# Nanobody mutations against a Phenylobacterium response regulator

Target, a two-component system response regulator from Phenylobacterium: MVPLSRELVVLVIDDNVGMRSIMTAVLRALGFSEIRLADDAIEAQKIIPHVKPDLIITDLKMPILDGVTFVRNLRADESNPFSEVPIIVATGHTEEKHVKACIAAGVDQFLAKPITGRALAERITRALSPDRQFVRVGDYNGPHRPMGRNYPSADVE

Starting nanobody: QVQLVESGGGLVQAGGSLRLSCAASGFKNDDTLMAWYRQAPGKEREWVAAINSDGIFIRYADSVKGRFTISRDNAKNTVYLQMNSLKPEDTAVYYCNVLEFGDTSEVYEYWGQGTQVTVSA

Backbone model:
Amino acid sequence: MVPLSRELVVLVIDDNVGMRSIMTAVLRALGFSEIRLADDAIEAQKIIPHVKPDLIITDLKMPILDGVTFVRNLRADESNPFSEVPIIVATGHTEEKHVKACIAAGVDQFLAKPITGRALAERITRALSPDRQFVRVGDYNGPHRPMGRNYPSADVE
Amino acid sequence: QVQLVESGGGLVQAGGSLRLSCAASGFKNDDTLMAWYRQAPGKEREWVAAINSDGIFIRYADSVKGRFTISRDNAKNTVYLQMNSLKPEDTAVYYCNVLEFGDTSEVYEYWGQGTQVTVSA
């Protein structure tokens, strides 16, 4: 199901020091050994070519450059070898408009805060699924979504 | 107050088996991520296996895949590590680790005291 986690690099982007610490502890307990941190999207953009992430977990609301814009910019840059990396947005901002914006930007999974062990494990499993397809259709750059499927309600699962 | 008690360690010949248990009590929430780590003398603690609260997320370190099986009994709040085909390289203190997920983005981390596993050639 999920490939060898110890070889995967996870980039966590969150401006809250406590949340970065919590996410690190959870990812380590799930078996991820290569965890890289950024405290905002600007720093993340700078280090992505160097850390070479296999998965990005990012906050939605961040100073200067928010998570939706960060994802959209990354997805749109076809010359970036990491433009198609699976992305999970973790946020306390779960209104329908924020969820729709994440989908349109090409986010793979949406994770509502407060995080749960079940939800995080499930979202990672889905984001890293071998069945994942990345598509570029019209203005959309992101994971292929079968007809009628939205994930934005993390509560729906 | 939360307590984690590991048991089941001991001395075993190479090729033998042991079953470790970690009995957990005092949790306020049932959403827990349970993991085993181990630490050999002079080495850093390394992750071995993990299992989430519903048992659907199960992962193993490459060094133990196919030999070790993690499982849990939620009625007893106990996690198990069945260790088969043991090798001298498996000699270590084995630690139970639990992450408890609260209702408000709080995650609490707990460690057991460890149980010694020694595998003789």
């Amino acid at each position: 199901m999920v490939p060898l986690s110890r070889e995967l690099v996870v980039l966590v982007i969150d401006d809250n020091v406590g949340m970065r610490s919590i996410m690190t502890a959870v990812l380590r307990a799930l078996g991820f050994s290569e965890i890289r941190l950024a405290d905002d999207a600007i720093e993340a953009q700078k280090i992505i070519p160097h850390v070479k992430p296999d998965l990005i977990i990012t906050d939605l609301k961040m100073p200067i450059l928010d998570g939706v814009t960060f994802v959209r910019n990354l997805r749109a840059d076809e010359s970036n070898p990491f433009s198609e990396v699976p992305i999970i947005v973790a946020t306390g901002h779960t209104e329908e408009k924020h969820v729709k914006a994440c989908i349109a930007a090409g986010v793979d999974q949406f994770l509502a805060k407060p995080i749960t062990g079940r939800a995080l494990a499930e979202r990672i499993t889905r984001a890293l699924s071998p069945d994942r397809q990345f598509v570029r259709v019209g203005d959309y750059n992101g994971p292929h979504r079968p007809m009628g499927r939205n994930y934005p309600s993390a509560d729906v699962e | 107050q939360v307590q984690l008690v590991e048991s089941g360690g001991g001395l075993v010949q190479a090729g033998g088996s042991l079953r470790l248990s970690c009995a957990a009590s005092g949790f306020k929430n049932d959403d827990t991520l349970m993991a085993w780590y181990r630490q050999a003398p002079g080495k850093e603690r390394e992750w071995v296996a993990a299992i989430n609260s519903d048992g659907i997320f199960i992962r193993y370190a490459d060094s133990v895949k196919g030999r070790f099986t993690i499982s849990r009994d939620n009625a007893k709040n106990t996690v198990y590590l069945q260790m088969n085909s043991l090798k001298p390289e498996d000699t270590a203190v084995y630690y139970c680790n639990v992450l408890e997920f609260g209702d408000t983005s709080e995650v609490y981390e707990y460690w057991g005291q460890g149980t010694q596993v020694t595998v003789s050639a």

The target site comprises helical residues from Met19 to Leu30 and from Gly117 to Thr125, plus adjoining loops. It offers hydrophobic side chains, backbone hydrogen-bonding groups and the positive Arg118. Numbering is sequential along each chain, and residues belong to the binder unless marked as the target's.

All structures and outcomes here are computed, not measured. Each round mutates the reference, the best design so far, and is compared with it.

## 1. Leu33 to Arg, Arg59 to Phe

The model estimates that Leu33 to Arg with Arg59 to Phe diminishes binding. No reliable pose emerges. Leu33 in CDR1 rests on target Ala29 and Leu30, a nonpolar patch probably unsuited to a charge, while Arg59 in CDR2 only grazes target Leu30 and Thr125.

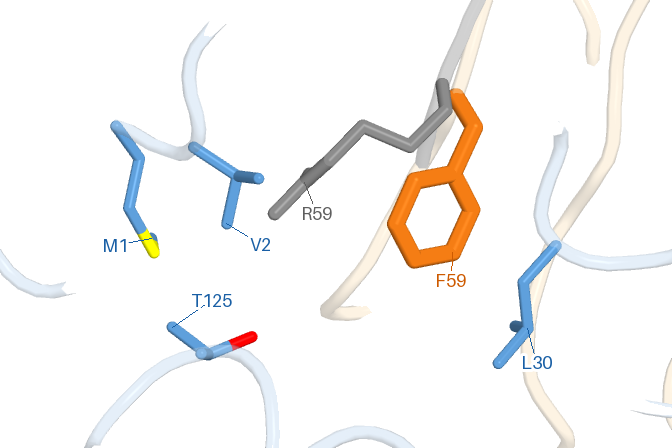
Arg59 to Phe, laid onto the earlier pose near target Leu30 and Thr125, with the old side chain gray, the new orange and target residues blue. Here and below, any dashes link polar atoms that lie close in one sampled model; the description keeps to bonds found in a majority of the models.

## 2. Asp31 to Thr, Phe57 to Asn

Given Asp31 to Thr and Phe57 to Asn, predicted binding drops. The pose becomes uncertain. Asp31 in CDR1 hydrogen-bonds to the backbone of target Gly117, and Phe57 in CDR2 covers target Leu30 and Ala121. Losing either the carboxylate or the ring could be responsible.

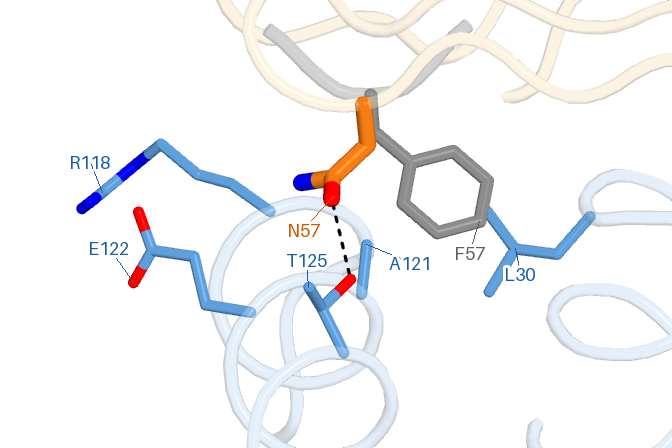
Phe57 to Asn, near target Leu30 and Ala121.

## 3. Asp54 to Asn, Gly102 to Tyr

With Asp54 to Asn and Gly102 to Tyr, the binder is expected to bind about equally well. Position 54 in CDR2 trades its salt bridge with target Arg118 for simple contact, while position 102 in CDR3 remains unengaged. The bridge appears dispensable, although a new Asp31 bond to the target Arg118 backbone may compensate. The reference stays.

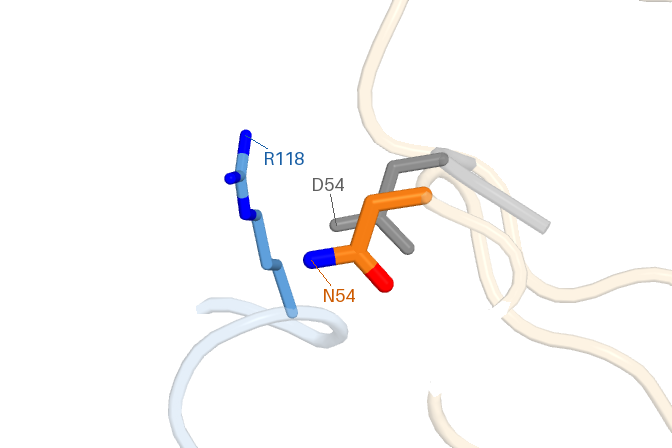
Asp54 to Asn, beside target Arg118.

## 4. Ser53 to Tyr, Ser105 to Leu

Carrying Ser53 to Tyr and Ser105 to Leu, the binder forms a weaker predicted interaction. The model cannot place it confidently. Ser53 in CDR2 brushes target Arg118, and Ser105 in CDR3 lies against target Pro114. Either larger replacement may crowd its surroundings.

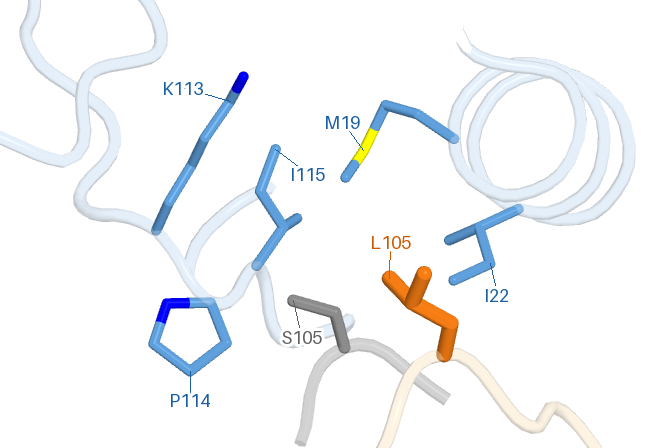
Ser105 to Leu, near target Pro114 and Ile115.

## 5. Ser105 to Thr, Val107 to Arg

The model estimates that Ser105 to Thr with Val107 to Arg reduces binding. No dependable pose results. Threonine adds a branch beside target Pro114, and arginine puts a long, charged chain where Val107 in CDR3 meets the hydrophobic target Ile22. Either could disturb the fit.

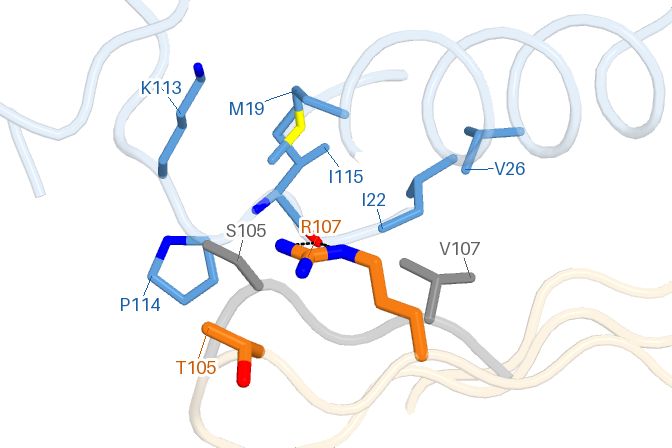
Ser105 to Thr and Val107 to Arg, near target Ile22 and Pro114.

## 6. Arg59 to Asp, Phe101 to Tyr

Given Arg59 to Asp and Phe101 to Tyr, predicted binding falls. The binding geometry is unresolved. Phe101 in CDR3 nestles against target Val26, Ile115, Thr116 and Gly117, where an added hydroxyl may not fit. The charge reversal at 59 is also a plausible cause.

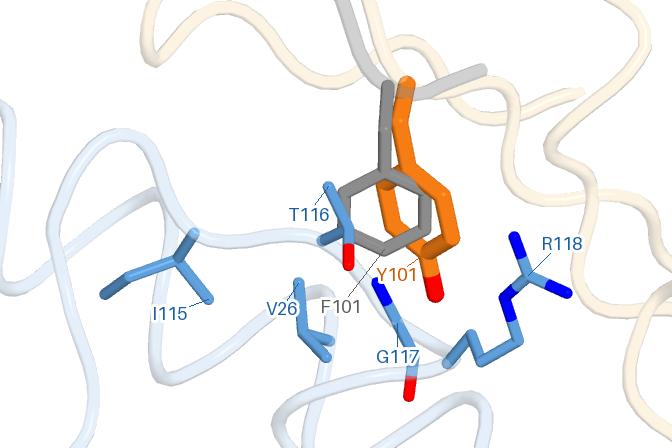
Phe101 to Tyr, near target Val26 and Ile115 through Arg118.

## 7. Leu33 to Ile, Ser53 to Thr

With Leu33 to Ile and Ser53 to Thr, the binder is expected to bind far better. Ile33 still meets target Ala29 and Leu30, and Thr53 still only grazes target Arg118. Elsewhere, Asp31 gains a bond to the target Arg118 backbone and Asn52 reaches target Ala121. Branching near the backbone may reseat the loops, but similar gains appear in round 3 without benefit, so the contacts explain little. This variant becomes the reference.

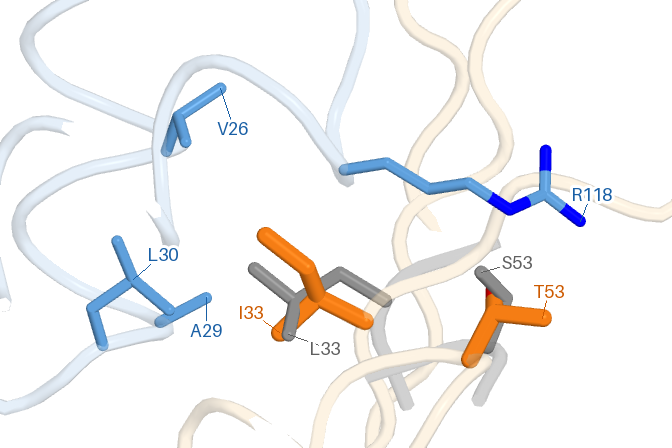
Leu33 to Ile and Ser53 to Thr, near target Ala29, Leu30 and Arg118.

## 8. Asp31 to His, Asp54 to Tyr

Carrying Asp31 to His and Asp54 to Tyr, the binder forms a much weaker predicted interaction. No credible pose remains. In the reference, Asp54 hardly touches target Arg118, whereas Asp31 bonds to the backbone of target Gly117 and Arg118. Aspartate suits such exposed amides at a helix start, and histidine probably substitutes poorly.

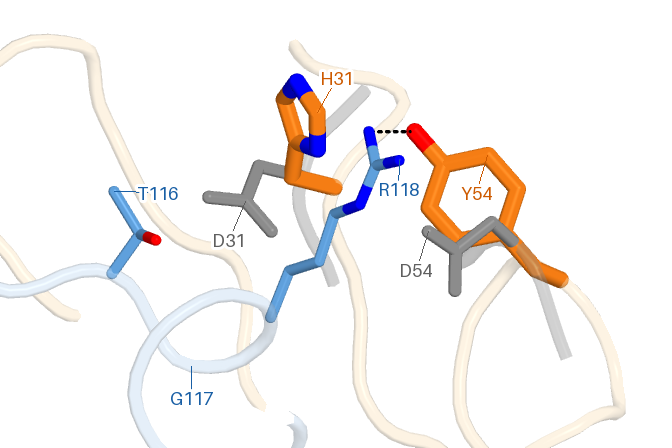
Asp31 to His and Asp54 to Tyr, near target Thr116, Gly117 and Arg118.

## 9. Asp31 to Glu, Ser105 to Gly

The model estimates that Asp31 to Glu with Ser105 to Gly sharply diminishes binding. The pose is again uncertain. Glutamate keeps the charge but may overreach the backbone amides. Glycine may loosen CDR3 where Ser105 now bonds to the backbone of target Ile115.

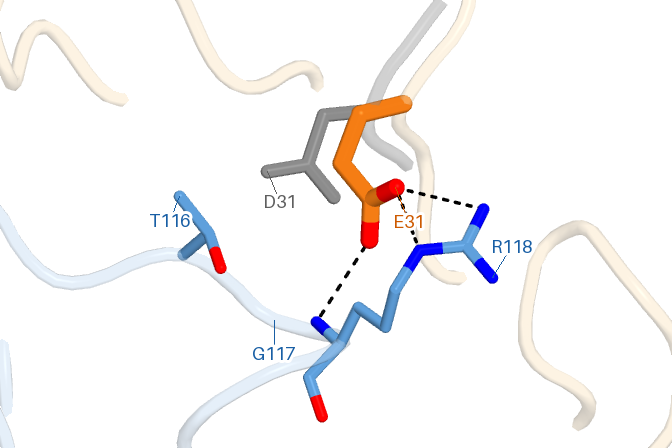
Asp31 to Glu, near target Gly117 and Arg118.

## 10. Thr53 to Ser, Arg59 to Lys

Given Thr53 to Ser and Arg59 to Lys, predicted binding rises. The restored Ser53 hydrogen-bonds to target Arg118. Lys59 keeps arginine's bond to the backbone of target Gly31 but gives up target Leu30 and Phe32, and Phe57 gains contact with the latter. The slimmer cation may leave the ring more room. Both mutations enter the reference.

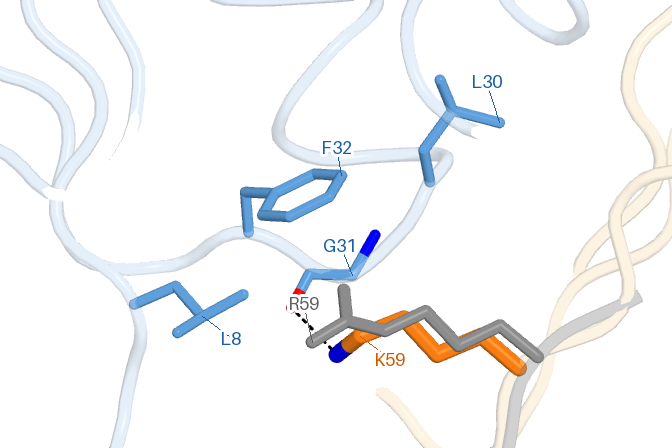
Arg59 to Lys, near target Leu30, Gly31 and Phe32.

## 11. Asn52 to Leu, Phe57 to Leu

With Asn52 to Leu and Phe57 to Leu, the binder is expected to bind far worse. Position 52 in CDR2 shifts from target Ala121 to Arg118. Leu57 loses target Leu30 and Phe32 and scarcely reaches Ala121, suggesting that it underfills the ring's space. Asp31 also loses its bond to target Arg118.

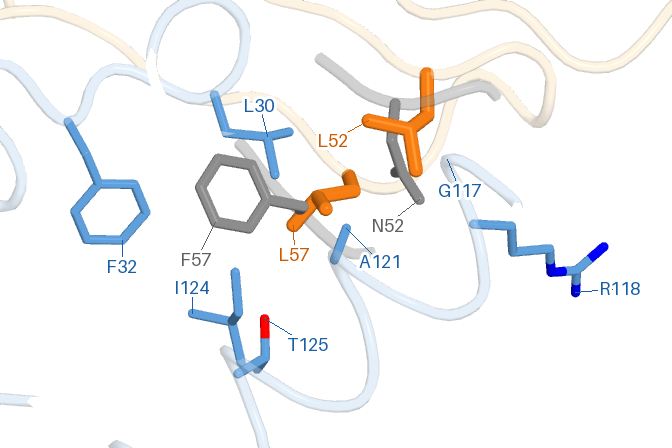
Asn52 to Leu and Phe57 to Leu, near target Leu30, Phe32, Arg118 and Ala121.

## 12. Thr104 to Glu, Glu106 to Arg

Carrying Thr104 to Glu and Glu106 to Arg, the binder forms a stronger predicted interaction. Before and after, position 104 merely skims target Pro114 and position 106 has no lasting partner. Contacts do not explain the gain, which might reflect CDR3 shape or charge distribution. Both mutations are carried forward.

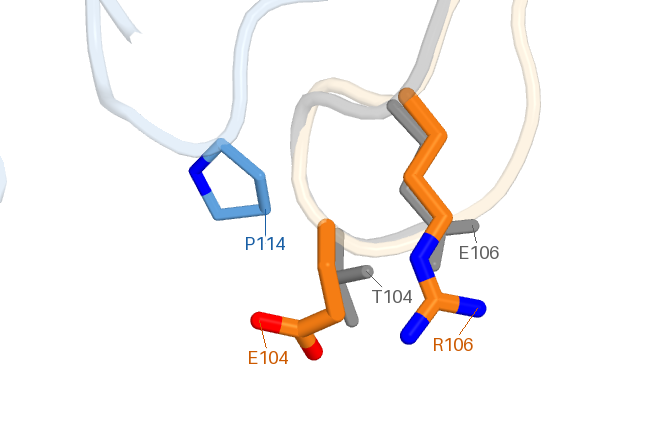
Thr104 to Glu and Glu106 to Arg, shown with target Pro114.

## 13. Asn29 to Ser, Ser53 to Thr

The model estimates that Asn29 to Ser with Ser53 to Thr leaves binding essentially unchanged. Position 29 in CDR1 stays disengaged. Thr53 leans on target Arg118, which Ser53 only brushes in this reference, so the extra methyl seems tolerated. Neither mutation is kept.

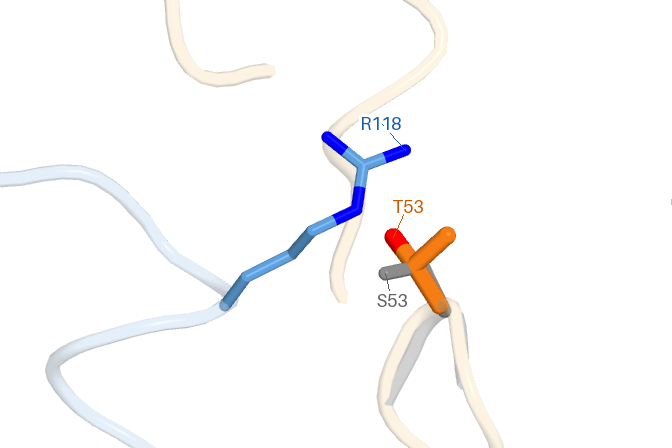
Ser53 to Thr, beside target Arg118.

## 14. Ser53 to Val, Phe57 to Tyr

Given Ser53 to Val and Phe57 to Tyr, predicted binding stays about level. Val53 rests against target Arg118. Tyr57 retains target Leu30 and Ala121 and adds a bond to the Leu30 backbone, but loses target Phe32, while Lys59 loses its bond to target Gly31. These changes may cancel, and the reference stands.

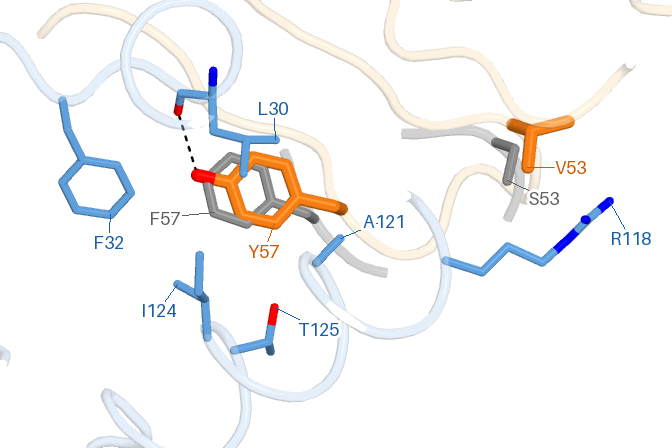
Ser53 to Val and Phe57 to Tyr, near target Leu30, Phe32, Arg118 and Ala121.

## 15. Phe57 to Leu, Ser105 to Val

With Phe57 to Leu and Ser105 to Val, the binder is expected to bind much worse. Leu57 keeps target Leu30 and Ala121 but misses Phe32. Val105, lacking a hydroxyl, leaves target Pro114 and the Ile115 backbone bond for target Met19 and Ile22. The new hydrophobic contacts apparently cannot offset the losses.

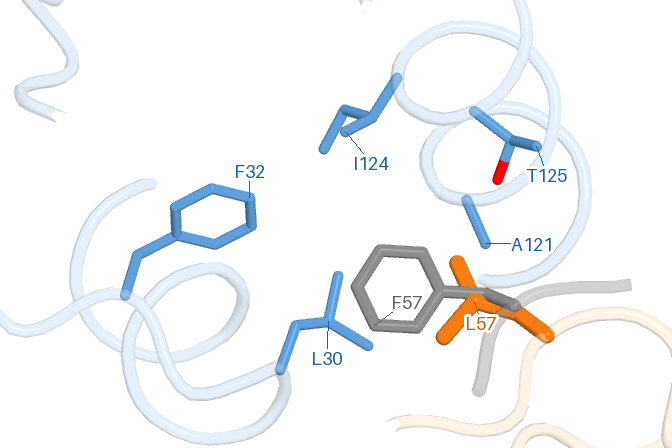
Phe57 to Leu, near target Leu30, Phe32 and Ala121.

## 16. Asp54 to Ala, Val107 to Arg

Carrying Asp54 to Ala and Val107 to Arg, the binder forms a far weaker predicted interaction. It adopts a different pose, with Ala54 losing the faint contact with target Arg118. Arg107 abandons target Ile22 and Val26 to hydrogen-bond with target Gln133 and the Phe134 backbone, suggesting that the hydrophobic patch disfavors a charge.

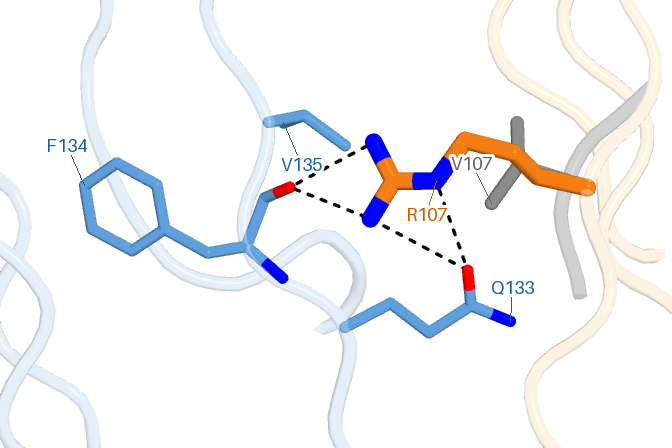
Val107 to Arg, near target Gln133 and Phe134, with the old binder laid onto the new pose.

## 17. Leu99 to Ile, Val107 to Leu

The model estimates that Leu99 to Ile with Val107 to Leu lowers binding. Ile99 in CDR3 keeps target Ala29 but loses Val26, while Leu107 retains target Ile22 and Val26. Both remain hydrophobic, so shape probably matters here too.

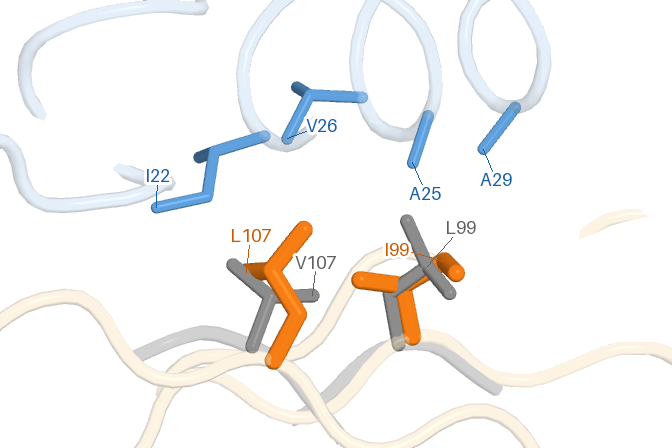
Leu99 to Ile and Val107 to Leu, near target Ile22, Val26 and Ala29.

## 18. Ile33 to Leu, Phe57 to Tyr

Given Ile33 to Leu and Phe57 to Tyr, predicted binding declines. Leu33 still meets target Ala29 and Leu30, Tyr57 makes the same trade as in round 14, and Asn52 loses target Ala121. Together with rounds 7 and 14, this suggests a preference for Ile33, although no variant isolates it.

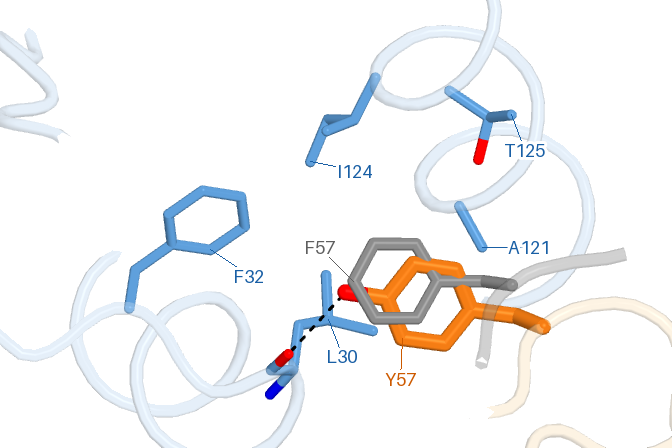
Phe57 to Tyr, near target Leu30, Phe32 and Ala121.

## Final design

The best design is the round 12 variant: QVQLVESGGGLVQAGGSLRLSCAASGFKNDDTIMAWYRQAPGKEREWVAAINSDGIFIKYADSVKGRFTISRDNAKNTVYLQMNSLKPEDTAVYYCNVLEFGDESRVYEYWGQGTQVTVSA

It carries Leu33 to Ile, Arg59 to Lys, Thr104 to Glu and Glu106 to Arg. It is predicted to bind far better than the starting nanobody, with a confidently modelled interface.

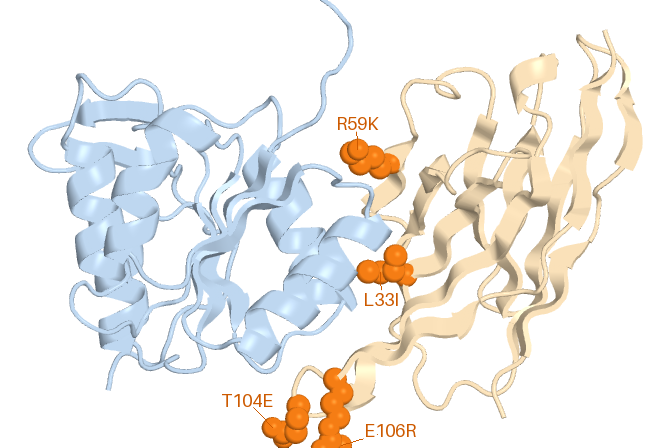
The final complex, with the target pale blue, the binder pale orange and side chains that differ from the start as orange spheres.

## What the target wants

Because mutations come in pairs, preferences at single positions are inferences. The predictions favor closely fitted hydrophobic side chains: Ile33 on target Ala29 and Leu30, Leu99 and Phe101 around target Val26, and Val107 on target Ile22 and Val26. Position 57 appears to need an aromatic ring over target Leu30 and Ala121, with phenylalanine also reaching Phe32.

The favored polar contacts mostly engage the target backbone: Asp31 at target Gly117 and Arg118, Ser105 at target Ile115, Lys59 at target Gly31, and the unmutated framework Trp47 at target Ala29. Position 53 tolerates serine, threonine or valine, and Glu104 with Arg106 is favored despite minimal contact.

The predictions argue against arginine at 33 or 107, leucine or asparagine at 57, and phenylalanine or aspartate at 59. Above all, they favor keeping Asp31 and Ser105, since every variant that replaces either, even conservatively, is predicted to bind worse.